# Nanobody substitutions against MSMEG_3845

The target is the UPF0235 protein MSMEG_3845 from Mycolicibacterium smegmatis: MSETVVVRVKPGSRKGPLVETADDGTLTIYVQERAVDGKANAAVTKLLAAHLGVPPSRVELASGATARLKRFRIS

The starting binder is a 120-residue nanobody: QVQLQESGGGLVQAGGSLRLSCAASGRTDSIKRMAWFRQTPGKEREFVAAISWSNGVALYADSVKGRLTISRGNAKNTVSLQMNVLKPDDTAVYYCAAGINNDFQSYDYWGQGTQVTVSS

A model of the two together, with the target as the first chain:
């Protein structure tokens, strides 16, 4: 059974690569890749997997491919 | 349907350690993850850490990472919070929470809380 996590993505950010886990439990992931390049989702997926300590194959974008709020499935 | 009981709170000197425990009872087969939150007077309750039952993945607030460790307890349906290098700012009521849906950031059941007081 897999669980999902919601991530707010900040593409094109000089702060990236960075994962922040706020005091309310929300995740914000900063990547330098711009949304228009089509590379931001892959960068976010890799950062989230590293943050959680799991292989990238266990992290899957479930919804929000074109949105700043993205839902990932963690297996 | 699910009851949560925290234990292990108390008074500790700054720099010290404390281990909190939370035991779940009732319909515990529905629990997917457990978490710790904390609240100081006059402030909103804040996330500390959570752990998934199915895959053991843990998530921490940045403010506690490296000092606090969530883990599944030795007893069935328990979770622990190991608290190291405690600071007066860690003084709070600590609440255990349990989630029964797939949303890692949503919690359905809450304990009554246990007080942790860190003296300087």
């Amino acid at each position: 059974m897999s669980e999902t996590v919601v991530v707010r993505v900040k593409p094109g950010s000089r702060k990236g690569p960075l994962v922040e886990t706020a005091d309310d439990g929300t995740l914000t992931i900063y990547v330098q890749e711009r949304a228009v390049d089509g590379k931001a989702n892959a960068a976010v997926t890799k950062l989230l997997a590293a943050h959680l300590g799991v292989p990238p194959s266990r992290v899957e974008l479930a919804s929000g491919a074109t949105a700043r709020l993205k839902r990932f499935r963690i297996s | 349907q699910v009851q949560l009981q925290e234990s292990g709170g108390g008074l500790v000197q700054a720099g010290g350690s404390l281990r909190l425990s939370c035991a779940a009872s009732g319909r515990t087969d529905s629990i997917k993850r457990m978490a710790w939150f904390r609240q100081t007077p006059g402030k909103e309750r804040e996330f500390v850490a959570a752990i998934s039952w199915s895959n053991g993945v843990a998530l921490y607030a940045d403010s506690v990472k490296g000092r606090l460790t969530i883990s599944r307890g030795n007893a069935k349906n328990t979770v622990s919070l190991q608290m190291n290098v405690l600071k007066p700012d860690d003084t709070a009521v600590y609440y255990c929470a349990a989630g029964i849906n797939n949303d890692f950031q949503s919690y359905d059941y809450w304990g009554q809380g246990t007080q942790v007081t860190v003296s300087s």

Residues are numbered sequentially along each chain, without an antibody numbering scheme. All structures and outcomes here are computed predictions that no experiment has verified.

The site spans the target's N-terminal residues Met1 to Val6, its Val19 to Leu27 stretch, helical residues including Leu52 and Arg58, and its C-terminal Ile74 and Ser75. Initially, the binder's CDR3 hydrogen-bonds along the target's first strand, CDR1 and CDR2 reach the target's Glu3, and framework residues lie against its Glu20 to Gly25. Each design is compared with the incumbent, the best design so far.

## 1. N55P

How does N55P stack up against the starting design on predicted binding?

Result: Ahead, so it becomes the incumbent. The binder's Asn55, in CDR2, only grazes the target's Arg58, Ile74 and Ser75, whereas proline packs against Glu3, Ile74 and Ser75. A nonpolar ring probably suits the surface around Ile74 better than an amide. The binder's Phe47 also gains contact with the target's Thr21, and its Ser52 trades a hydrogen bond to the target's Glu3 for packing.

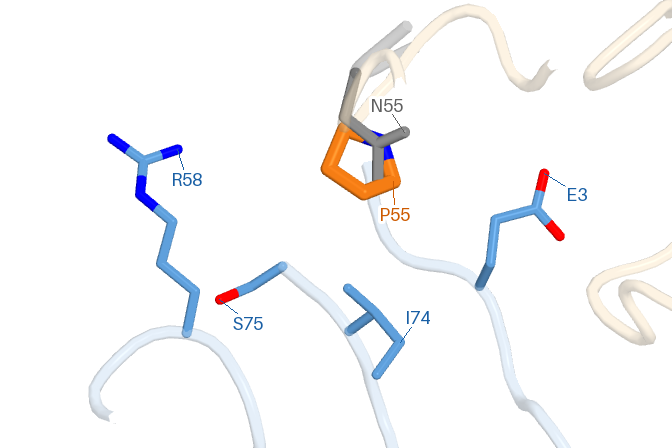
N55P with the target's Glu3, Arg58, Ile74 and Ser75, showing the old side chain in gray, the new in orange and target residues in blue. Here and below, any dashes link polar atoms that lie close in one sampled model; only those that persist from model to model count as bonds in the text.

## 2. A58G

Up, down or flat: where does predicted binding go after A58G?

Result: Down. The binder's Ala58, in CDR2, hardly meets the target's Leu52, yet with glycine the model finds no reliable pose. Contacts do not explain this; extra backbone freedom may loosen CDR2.

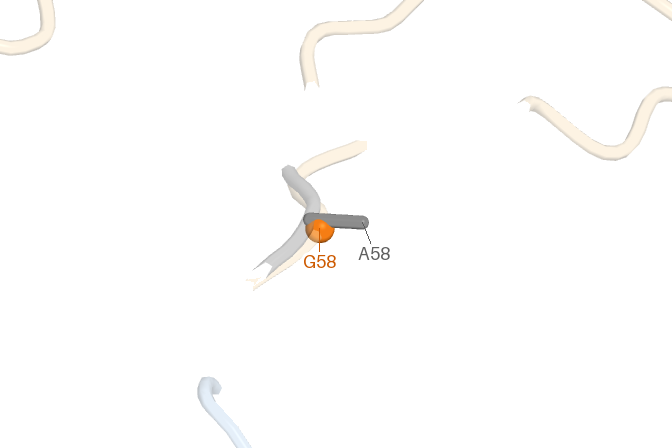
A58G, with no target residue near enough to draw.

## 3. D103E

What effect is D103E predicted to have on binding?

Result: A strongly unfavourable one. The binder's Asp103, in CDR3, only brushes the target's Glu3 and Thr4, and glutamate leaves the complex uncertain. The charge is unchanged, so the extra length may be responsible.

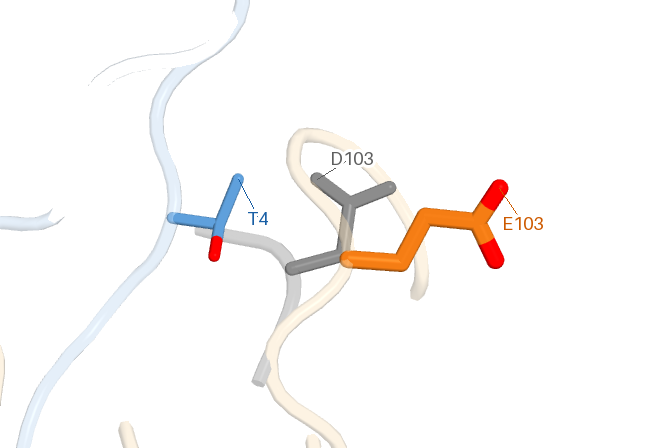
D103E laid onto the earlier pose, beside the target's Thr4.

## 4. N102Y

After N102Y, how well is this nanobody expected to bind?

Result: Probably much less well. The binder's Asn102, in CDR3, shares a backbone hydrogen bond with the target's Thr4. Tyrosine yields no dependable pose, perhaps because its ring hinders that close approach.

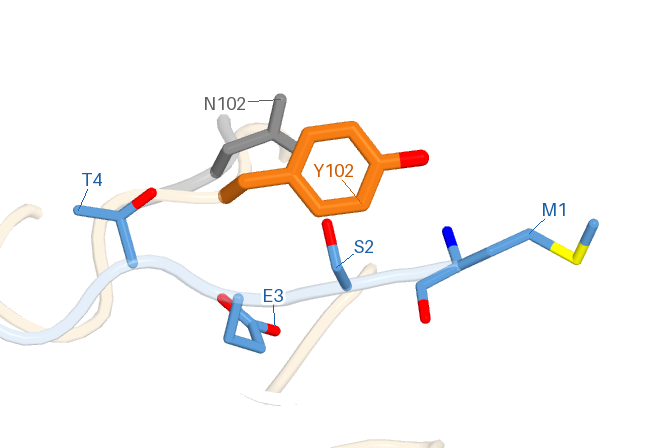
N102Y laid onto the earlier pose, with the target's Met1, Ser2, Glu3 and Thr4.

## 5. V57Y

Does V57Y improve predicted binding, or is it a liability?

Result: It is a liability. The binder's Val57, in CDR2, lightly touches the target's Leu52 and Val54. Tyrosine packs against the target's Leu52 and Ile74 and hydrogen-bonds to its Glu3, while the binder's Ser52 returns from packing to hydrogen bonding with Glu3. These richer contacts do not explain the decline.

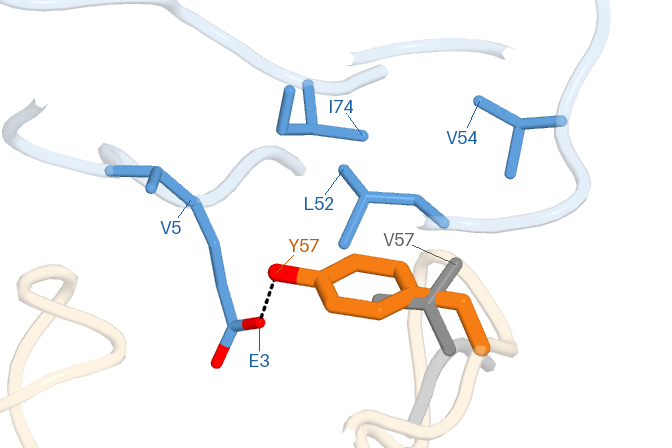
V57Y among the target's Glu3, Val5, Leu52, Val54 and Ile74.

## 6. A58K

How does A58K compare with the incumbent on modelled binding?

Result: Far behind. A long, charged lysine replaces the binder's Ala58, which scarcely reaches the target, and the pose becomes unreliable. With glycine also losing, this position may matter for CDR2's own shape.

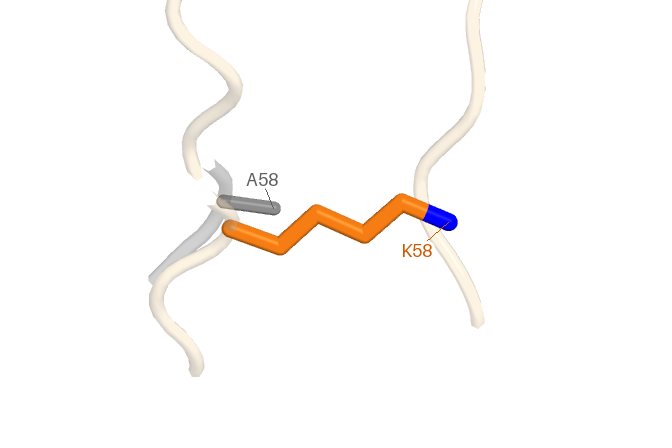
A58K, with no target residue within drawing range.

## 7. F104W

Is predicted binding up, down or flat after F104W?

Result: Sharply down. The binder's Phe104, in CDR3, rests against the target's Glu3 and Val5 and makes a backbone hydrogen bond with Thr4. Tryptophan gives no trustworthy pose, suggesting that its larger ring does not fit.

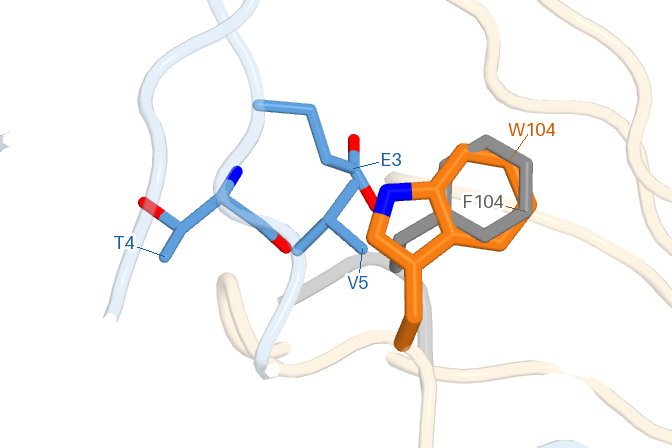
F104W beside the target's Glu3, Thr4 and Val5.

## 8. F104N

How would one characterise the computed effect of F104N on binding?

Result: Highly unfavourable. The model cannot settle the complex with this small, polar side chain, which presumably cannot replace phenylalanine's packing on the target's Val5. Both size and hydrophobicity seem to matter here.

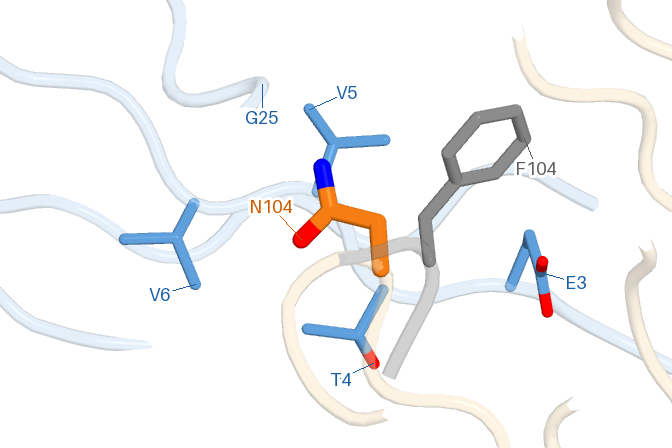
F104N with the target's Glu3, Thr4, Val5, Val6 and Gly25.

## 9. S52Y

With S52Y, how well is the nanobody predicted to bind?

Result: Probably far less well. The binder's Ser52, in CDR2, sits against the target's Glu3. Tyrosine leaves the pose in doubt, plausibly by crowding that glutamate.

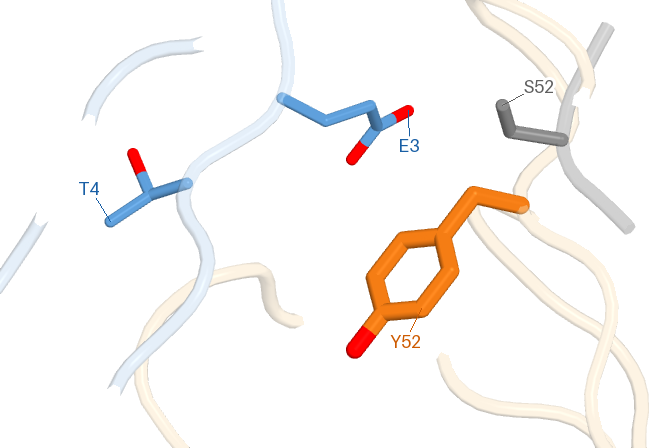
S52Y next to the target's Glu3 and Thr4.

## 10. S52D

Is S52D predicted to improve binding or to be a liability?

Result: A serious liability, with no convincing pose. Aspartate would put a negative charge beside the target's Glu3, so repulsion is a likely cause. Both substitutions at the binder's Ser52 suggest a need for something small and neutral.

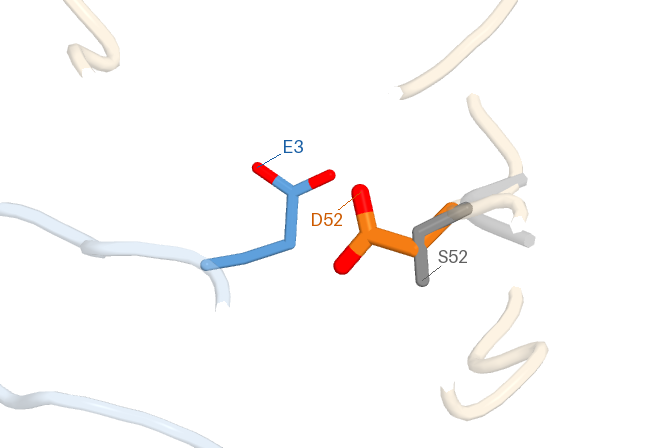
S52D laid onto the earlier pose, beside the target's Glu3.

## 11. R33Y

Where does R33Y stand against the incumbent on predicted binding?

Result: Far behind. The binder's Arg33, in CDR1, forms a salt bridge with the target's Glu3. Uncharged tyrosine cannot, which probably explains why no secure pose emerges.

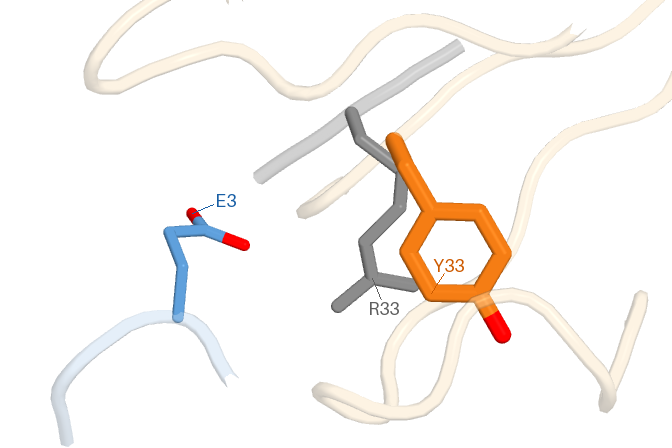
R33Y with the target's Glu3.

## 12. N102G

Up, down or flat: what is the binding prediction after N102G?

Result: Up, and the new incumbent carries N55P/N102G. Unlike the binder's Asn102, with its backbone bond to the target's Thr4, glycine keeps no consistent contact. However, the binder's Asp103 now packs against the target's Thr4 and Val6, and its Ser54 against the target's Met1. Removing the side chain may let CDR3 settle more comfortably.

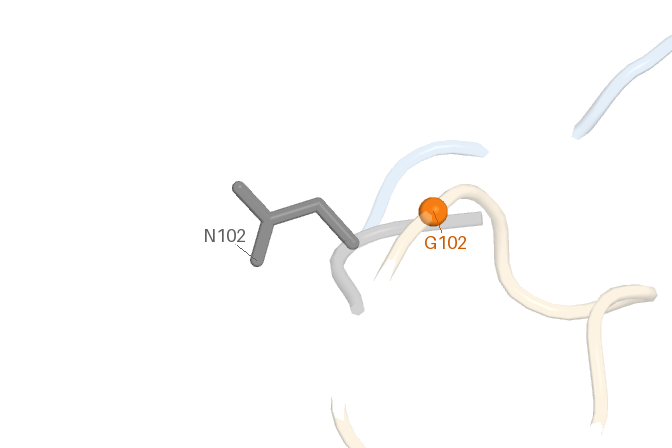
N102G with the old binder laid onto the new pose and no target residue near enough to draw.

## 13. P55N

What is the expected effect of P55N on binding?

Result: Strongly unfavourable. The binder's Pro55 packs against the target's Ser2, Glu3, Ile74 and Ser75, while the restored asparagine offers only a hydrogen bond to Ile74's backbone. The binder's Val57 gains packing on the target's Leu52, and its Asp62 a backbone bond with the target's Thr21, but these apparently cannot compensate. Nonpolar packing again seems preferred at position 55.

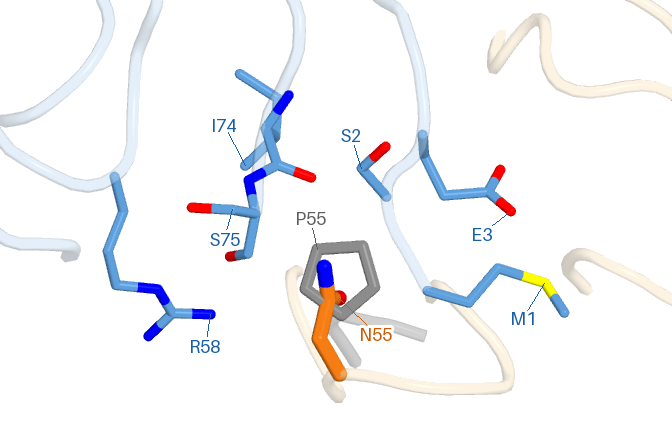
P55N with the target's Met1, Ser2, Glu3, Arg58, Ile74 and Ser75.

## 14. S54Y

After S54Y, how well does the modelled nanobody bind?

Result: Probably much less well. The binder's Ser54, in CDR2, lies against the target's Met1. With tyrosine the placement becomes uncertain, perhaps for lack of room by the target's N-terminus.

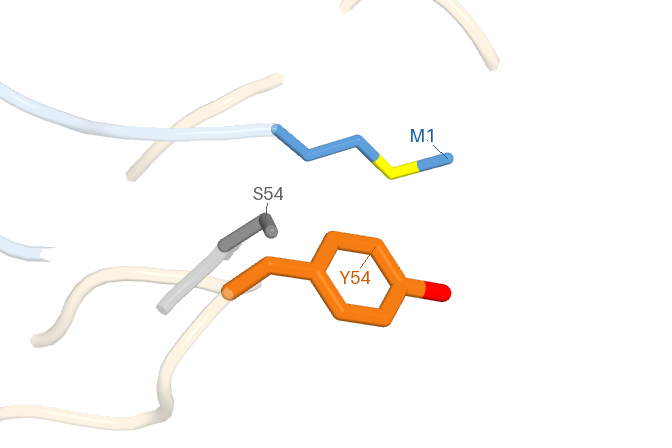
S54Y beside the target's Met1.

## 15. R33W

Does R33W help predicted binding, or is it a liability?

Result: It is a major liability. The binder's Arg33 both packs and forms a salt bridge with the target's Glu3, and tryptophan produces no credible pose. As with tyrosine, an aromatic ring seems unable to replace the positive charge.

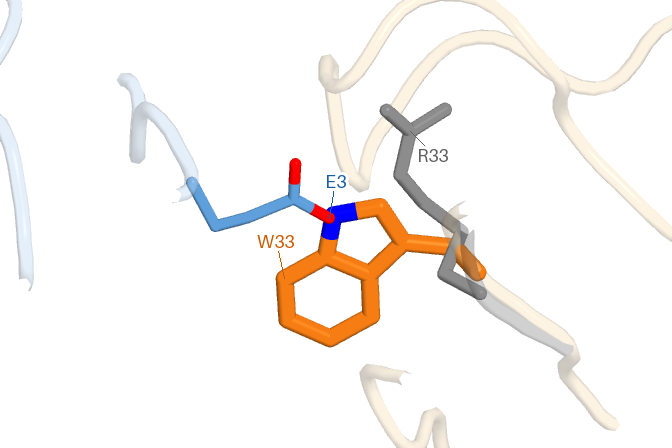
R33W laid onto the earlier pose, with the target's Glu3.

## 16. P55I

How does P55I stack up against the incumbent on computed binding?

Result: Far ahead, so it takes over, retaining Gly102. The binder's Ile55 keeps proline's packing on the target's Ser2, Glu3 and Ile74, gives up Ser75, and hydrogen-bonds through its backbone to the target's Arg58. The binder's Gly102 gains a backbone bond with the target's Thr4, although its Ser52 and Asp103 lose their packing. Isoleucine probably supplies hydrophobic contact without proline's backbone constraint.

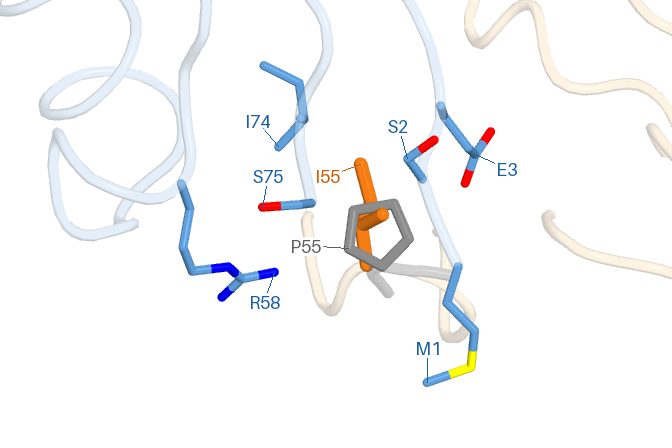
P55I among the target's Met1, Ser2, Glu3, Arg58, Ile74 and Ser75.

## 17. G102Y

Does predicted binding go up, down or stay flat after G102Y?

Result: Steeply down. The binder's Gly102 bonds backbone to backbone with the target's Thr4, whereas tyrosine only skims Glu3 and Thr4. The pose shifts, parting the binder's Leu59 from the target's Leu27 and its Asp62 from the target's Glu20. Bulk here again appears to disrupt the fit.

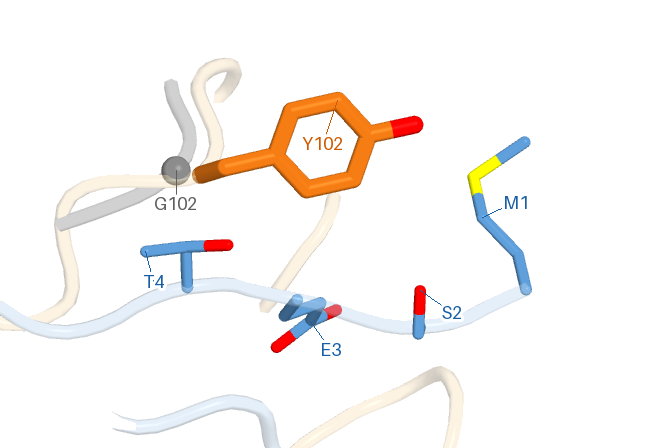
G102Y with the old binder laid onto the new pose, near the target's Met1, Ser2, Glu3 and Thr4.

## The best design

Design 16, N55I/N102G relative to the start, is best overall, with far better predicted binding than the original and a confidently modelled interface.

Its sequence is: QVQLQESGGGLVQAGGSLRLSCAASGRTDSIKRMAWFRQTPGKEREFVAAISWSIGVALYADSVKGRLTISRGNAKNTVSLQMNVLKPDDTAVYYCAAGINGDFQSYDYWGQGTQVTVSS

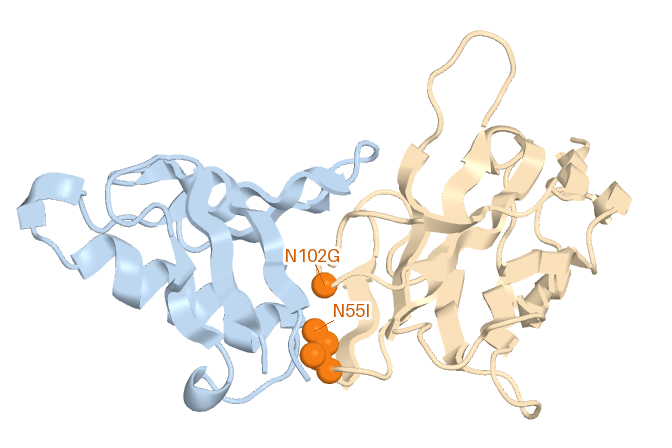
The final complex, with the target in pale blue, the binder in pale orange and the side chains that differ from the start as orange spheres.

## What does this target want from a binder?

The predictions favour a positive Arg33 and a small, neutral Ser52 on the binder, both engaging the target's Glu3. At binder position 55 they favour a nonpolar side chain against the target's Ile74, with isoleucine ahead of proline and proline ahead of asparagine. In CDR3 they favour Gly102 and Phe104, whose backbones bond with the target's Thr4 while the phenyl ring covers its Val5.

The binder's Gln105 extends that contact to the target's Val6, and its Phe47, Leu59 and Asp62 hold the region around the target's Thr21, though none of these is varied here.

On the binder, the predictions argue against aromatic replacements at 33, 52, 54, 57 and 102, aspartate at 52, and tryptophan or asparagine at 104. They also favour keeping Ala58 and Asp103, a reminder that residues with little target contact can still be sensitive to substitution.